Client: The target is a HEAT repeat protein from a Candidatus Lokiarchaeota archaeon.

Target sequence: MGERESRKNARRNPFRAGGSSKTNSAPPPPKTIDIDFATQRICPSCGKTIKISYNFCKFCGTDITQIDAIGDSDPVLKQLAIAAISDPEPEIRKEAVDTLGNFEEKKVIGLLTYVLLNDADEDVRKEAADELGDIHHPLSLNVFSKALQDPSAKVRKEAIEGLKKIKKKNKPKKIEKDIDKDRVEKIQERIDEELEEAEPDEEE

Starting minibinder: SPAEELERRLMAELATHLFVPGKMMHMPLDEFQVTKRKLAGELAAIQDTPGKSPRVVGLLQRTEDIFRDVQQLVAAAQQ

The predicted pose of the binder on its target:
């Protein structure tokens, strides 16, 4: 009650102690990304923002068609994603991250990757790592490897757990060399065919 | 011509980065990641170019399919 009246008085005061949230707040992430979910997505492997139309992330080369993007047809996921990356309060960002992970959809992997790499609060980063580990998608190997260098022991521990879950759920067991050789040869044949068809007589 | 230039760029990428998938399976992961990033950047630049001919569009799609299969092959090899 009285604190709201104090804030009103501060607003009219020339010193405007609360005029800029940047001067009085804890250091948030260096900047809030302004993602347009109609045209952009977050790469599930490296956490950078890219055009939704790309098939491969131009920053890390990952095939991003493996995972559908959060789009305008996902209004709840979109609002949770915005809260997870831009709410000034770490507890709210953490709750948004937790809620996104409860959907257990592959669509949220890019957002969680961004949070793990960029959030200033170690508990928010830890929550993102925990949720990525529950999804255990192989694309998260990259971000977990980077998170092994996180300054927070909590985050490093979650990264180790995430790596273990991915290896356990995706172990191919005894790899067969004969199958790999056949795949290599078939791919090489496709490349050779393209090069032959694209070889006009001296480019015309 | 712009269409011929795009086709040449795609063919160069195919010949340079995807030519030896067997060697890519044994290449150091750091080196493979650099190659992967470079190719993806070129593909994105070509995709962003307006006015592509149907021949270039088809070649781009087939190059991307090959690139995907190479990435899957390398991922399987690293266990």
């Amino acid at each position: 009650m009285g604190e709201r009246e104090s804030r009103k008085n501060a607003r009219r005061n020339p010193f405007r102690a609360g005029g800029s949230s940047k001067t009085n707040s804890a250091p948030p992430p260096p900047k809030t990304i302004d993602i347009d979910f109609a045209t952009q997505r977050i790469c599930p492997s490296c956490g950078k923002t890219i055009k939704i139309s790309y098939n491969f992330c131009k920053f890390c080369g990952t095939d991003i068609t493996q995972i559908d993007a959060i789009g305008d047809s996902d209004p709840v996921l979109k609002q949770l994603a915005i809260a997870a990356i831009s709410d000034p309060e770490p507890e709210i960002r953490k709750e948004a991250v937790d809620t996104l992970g409860n959907f257990e959809e592959k669509k949220v992997i890019g957002l969680l990757t961004y949070v793990l790499l960029n959030d200033a609060d170690e508990d928010v980063r830890k929550e993102a790592a925990d949720e990525l580990g529950d999804i255990h998608h192989p694309l998260s190997l990259n971000v977990f490897s980077k998170a092994l260098q996180d300054p927070s022991a909590k985050v490093r521990k979650e990264a180790i757990e995430g790596l273990k879950k991915i290896k356990k759920k995706n172990k191919p067991k005894k790899i067969e060399k004969d199958i790999d050789k056949d795949r290599v040869e078939k791919i090489q044949e496709r490349i050779d065919e393209e090069l032959e068809e694209a070889e006009p007589d001296e480019e015309e | 011509s712009p269409a011929e230039e795009l086709e040449r760029r795609l063919m160069a990428e195919l010949a340079t980065h995807l030519f030896v998938p067997g060697k890519m399976m044994h290449m150091p992961l750091d080196e493979f990641q650099v190659t992967k990033r470079k190719l993806a950047g070129e593909l994105a630049a070509i995709q962003d170019t307006p006015g592509k001919s149907p021949r270039v569009v088809g070649l781009l799609q087939r190059t991307e399919d090959i690139f995907r299969d190479v990435q899957q092959l390398v991922a399987a090899a690293q266990q």

Consultant: All structures and outcomes here are computed by a model, not measured.

Client: Step one substitutes D48N/Q71I/L73S in the binder. What do those residues touch?

Consultant: D48 pairs with target K51 and hydrogen-bonds to Y54, Q71 meets target F56 and the G61 backbone, and L73 rests on target R183 and V184. The variant is predicted to bind far worse. No reliable pose emerges, so lost charge or lost hydrophobic bulk is only a possible cause.

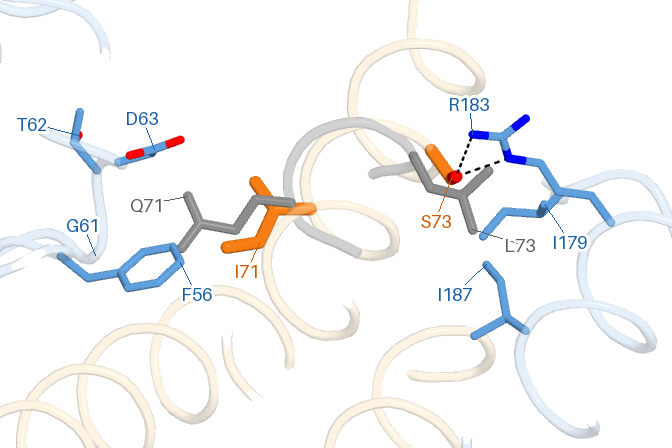
L73S and Q71I near target F56, G61, R183 and I187, with old side chains gray, new ones orange and target residues blue. In every panel, a dashed line is a polar contact in that particular model; some don't hold up in repeat predictions, and the text doesn't count them.

Client: What about M11S/D48N/R68F?

Consultant: M11 lies against target E194, L195 and A198. R68 touches target F56 and T65 and, like D48, forms a salt bridge, in its case with D63. This is expected to hurt badly. Placement is again uncertain, but giving up both charge pairs may be costly.

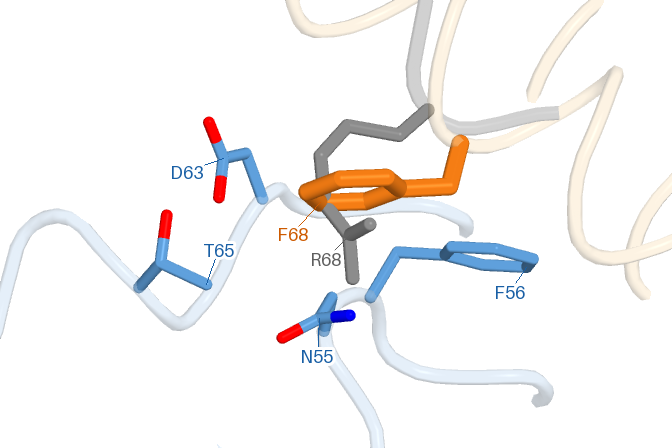
R68F beside target N55, F56, D63 and T65.

Client: And R68D/L73I, at the residues facing target D63 and V184?

Consultant: By the model, this is far less likely to bind. There is no dependable pose, though an aspartate would plausibly repel target D63.

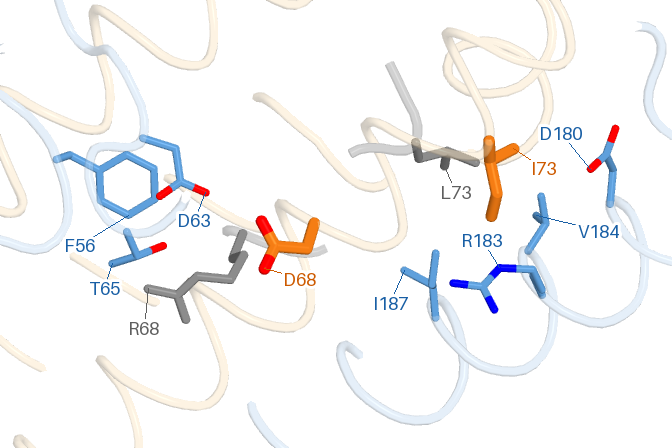
L73I and R68D with target F56, D63, R183 and V184.

Client: How does M11L/R37Q/Q71Y fare?

Consultant: M11 and Q71 sit as described, and R37 leans on target F59 and C60. The set is predicted to be very harmful. L11 loses target E194, Q37 loses C60, and Y71 finds no lasting contact, so the damage may be cumulative.

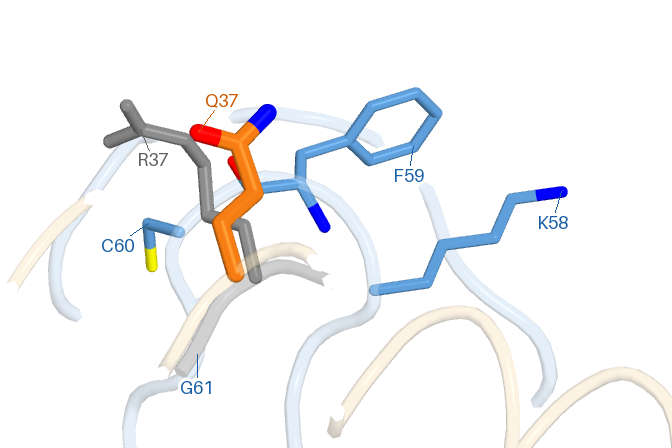
R37Q near target K58, F59, C60 and G61.

Client: What happens with A40P/L59M/E64W?

Consultant: A40 touches target G61, L59 grazes target E194, and E64 contacts target F56 while hydrogen-bonding to N55. Predicted binding is much worse. P40 meets target F56 and K58, M59 reaches A198, and W64 keeps F56 without the N55 bond. Proline may distort the second helix, where binder K36 and R37 both lose contacts.

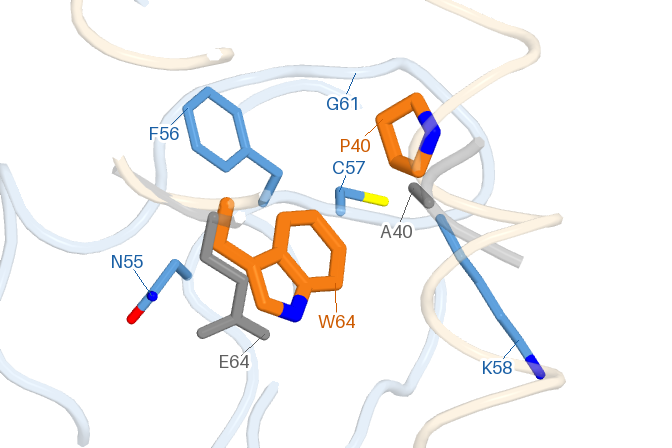
A40P and E64W beside target N55, F56, K58 and G61.

Client: Next is E7D/Q47R/R68H.

Consultant: E7 skims target A198, Q47 rests on target Y54 and bonds to the S53 backbone, and R68 pairs with target D63. This is expected to hurt severely. D7 loses touch, R47 keeps only Y54, and H68 hydrogen-bonds to D63 without a salt bridge. Weakened polar anchoring may be responsible.

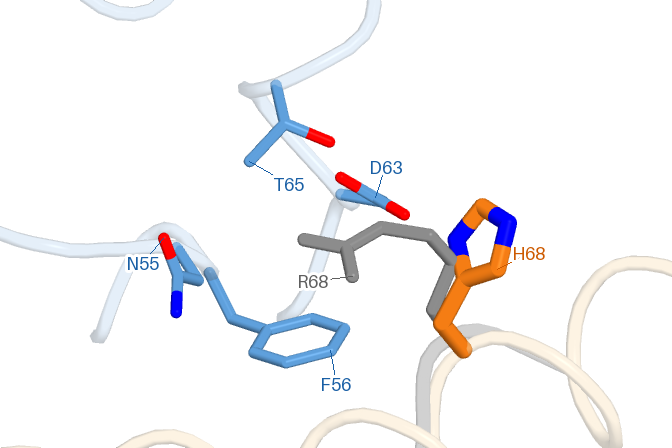
R68H with target N55, F56, D63 and T65.

Client: And A15V/F19R, in the first helix?

Consultant: Both residues lie against target L195, and F19 has a backbone hydrogen bond with target Q188. The pair is predicted to bind better, and becomes the best design so far. V15 only brushes L195 and A198, while R19 keeps L195 without the Q188 bond. Arginine may suit this acidic target helix, although neither substitution is isolated.

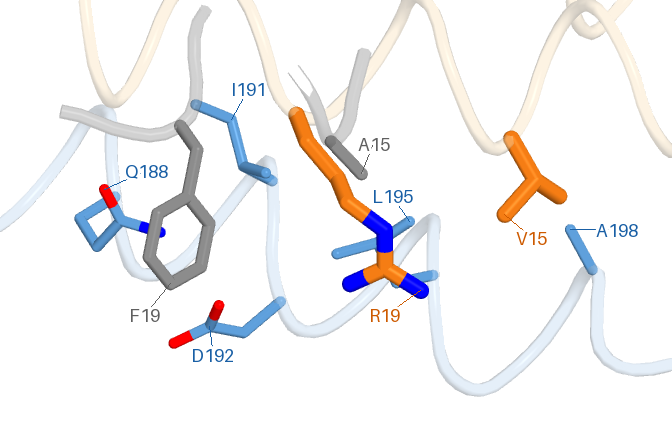
F19R and A15V along target Q188, I191, D192, L195 and A198.

Client: From there, what does V15A/P21L/L60F do?

Consultant: V15 grazes target L195 and A198, P21 now just brushes target I191, and L60 has no stable contact. The step is expected to help and is kept, leaving F19R/P21L/L60F in the best design so far. The substituted positions touch what they did before, so they don't explain the gain. Elsewhere, binder M11, M25 and A44 gain contacts while V70 and L73 lose some, perhaps reflecting a subtle resettling.

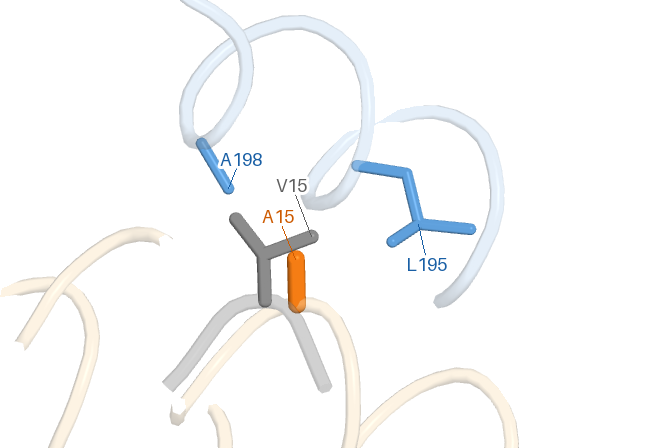
V15A beside target L195 and A198.

Client: How about R19V/L21I/F67L?

Consultant: R19 now pairs with target E199 besides touching L195, L21 skims target I191, and F67 lies on target F56. This is less likely to bind, by the model. The replacements keep those hydrophobic partners, but valine cannot form the salt bridge. That loss, or the missing ring against F56, may matter.

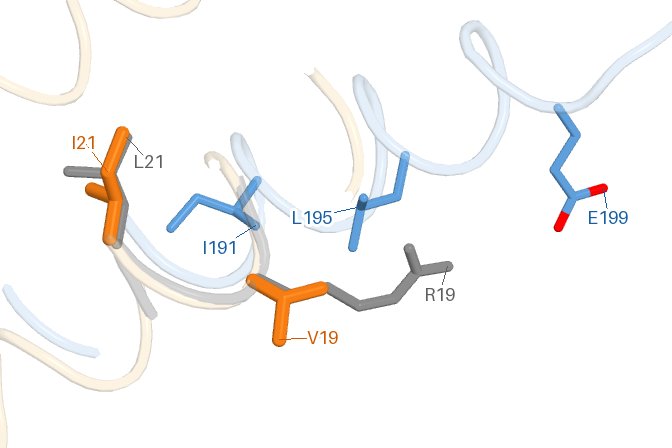
R19V and L21I near target I191, L195 and E199.

Client: What of L29E/Q71I?

Consultant: L29 makes no steady contact, and Q71 bonds to the target G61 backbone. The pair is predicted to be harmless, with no gain, and is not kept. E29 stays clear, while I71 trades the bond for packing on target F56, which may compensate. This points toward D48N or L73S in step one, although the background differs.

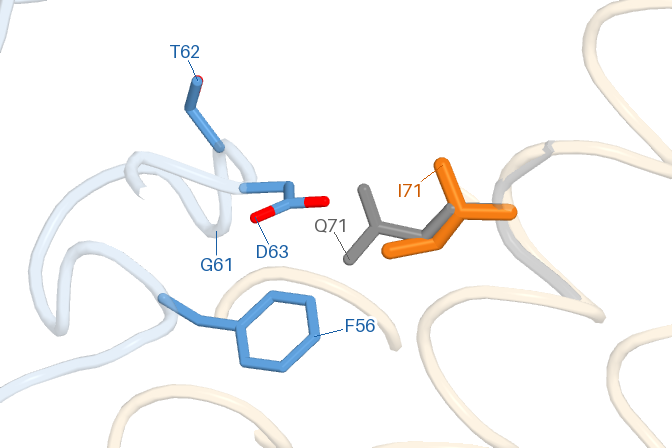
Q71I with target F56, G61, T62 and D63.

Client: And P2A/F60L/V74R?

Consultant: None of the three has a lasting hold on the target. Predicted binding is about the same, so nothing carries forward. Only R74 reaches the target, grazing I179. The phenylalanine at binder position 60 therefore looks dispensable.

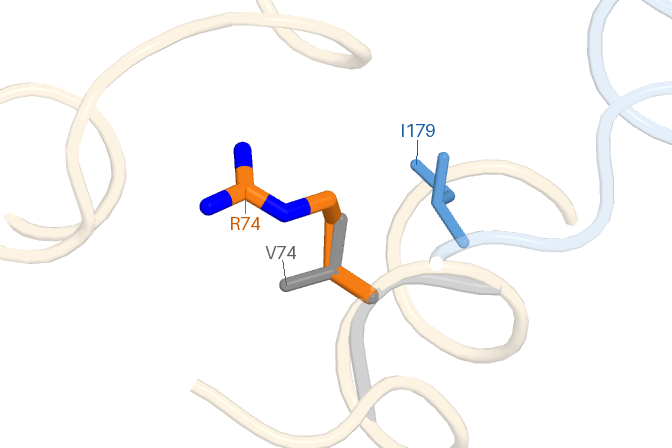
V74R near target I179.

Client: What does the model make of A40Q/G41F/L73F?

Consultant: A40 and G41 lightly touch the target loop around K58, and L73 nestles among target I179, R183, V184 and I187. The variant is predicted to bind far worse. The pose shifts: Q40 and F41 make no steady contact, binder K36 and R37 lose the loop, and F73 exchanges both target isoleucines for D180. The larger side chains probably crowd a close fit.

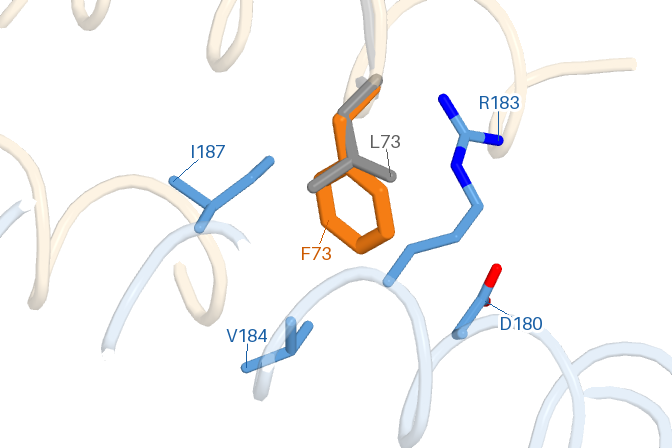
L73F with target D180, R183, V184 and I187, the old binder overlaid on the new pose.

Client: Then A15V/D48I/Q78Y?

Consultant: A15 brushes target L195 and A198, D48 holds target K51 and Y54, and Q78 has no regular partner. This is expected to hurt. V15 packs against target L195 and E199, and Y78 against K177, but I48 loses its partners and binder Q47 loses its bond to target S53. Since V15 appeared in an improved design, D48I is the likelier cause.

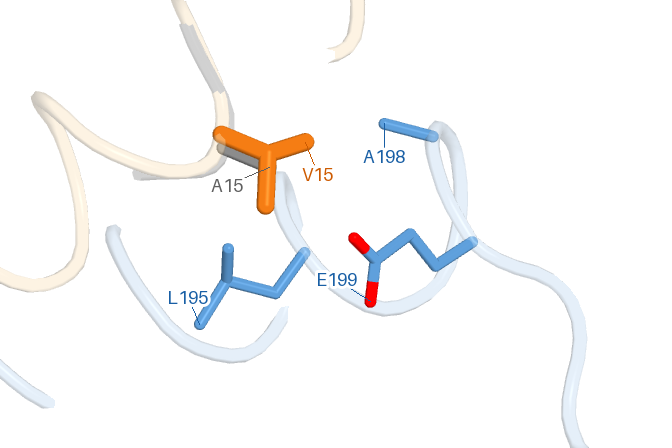
A15V beside target L195, A198 and E199.

Client: What about R8E/K36R/G41A?

Consultant: R8 has no steady contact, K36 rests on target G61, and G41 skims target K58. The model expects no real change, and the set is not adopted. Contacts stay as they were, suggesting room for a methyl group at binder position 41.

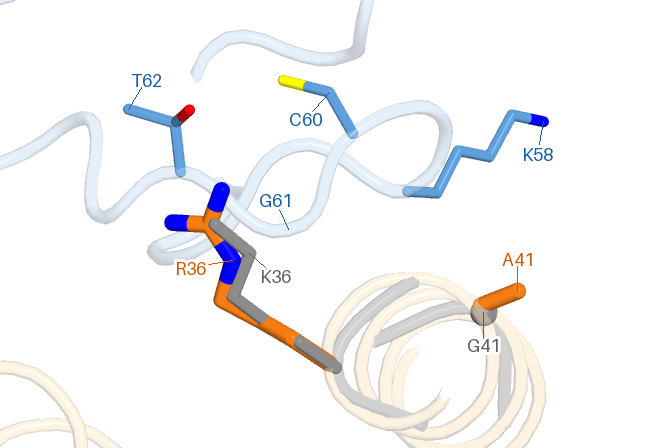
K36R and G41A near target K58, C60, G61 and T62.

Client: And G22T/Q71L?

Consultant: G22 grazes target Q188 and I191, and Q71 has its bond to target G61. Binding is predicted to stay about level, so these are not kept either. T22 gains a hydrogen bond to Q188, and L71 swaps G61 for target F56, as isoleucine did. New contacts evidently need not bring a predicted gain.

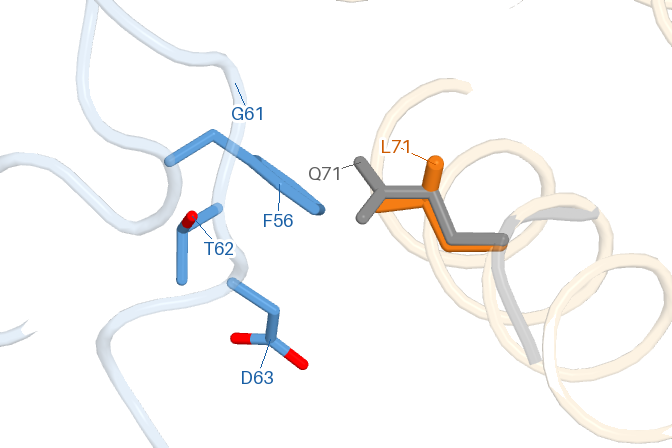
Q71L with target F56, G61, T62 and D63.

Client: Which design is best overall?

Consultant: The one from step eight, carrying F19R/P21L/L60F. It is predicted to bind far better than the start, with a confidently modelled interface.

Final sequence: SPAEELERRLMAELATHLRVLGKMMHMPLDEFQVTKRKLAGELAAIQDTPGKSPRVVGLFQRTEDIFRDVQQLVAAAQQ

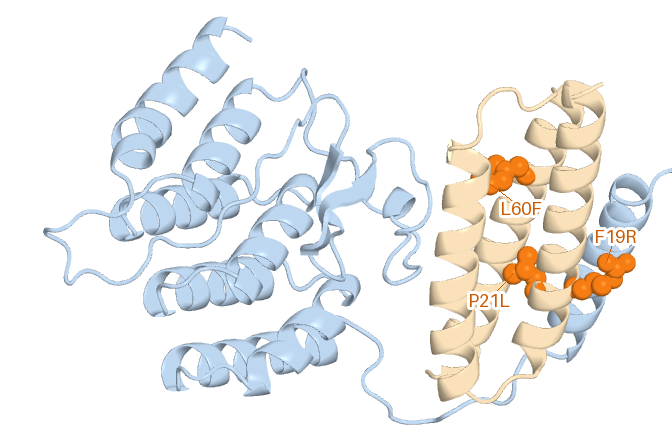
The final complex, with the target pale blue, the binder pale orange and side chains that differ from the start as orange spheres.

Client: So what does this target want from a binder?

Consultant: The predictions favor gripping two surfaces. At the target loop from K51 to D63, they favor binder D48 opposite K51 and R68 opposite D63, hydrogen bonds from binder Q47 and E64 to target S53 and N55, and binder F67 against target F56. Binder position 71 accepts glutamine, isoleucine or leucine.

Along the target helix, they favor hydrophobic binder residues M11, L18, M25, I66 and L73, with complementary charges alongside: binder R19 to target E199, R62 to E194 and E197, and D69 to R190.

They argue against removing the charges at binder positions 19, 48 and 68, putting proline at 40 or bulk at 40 and 41, and replacing L73. Those substitutions all came in groups, so each warning is an inference.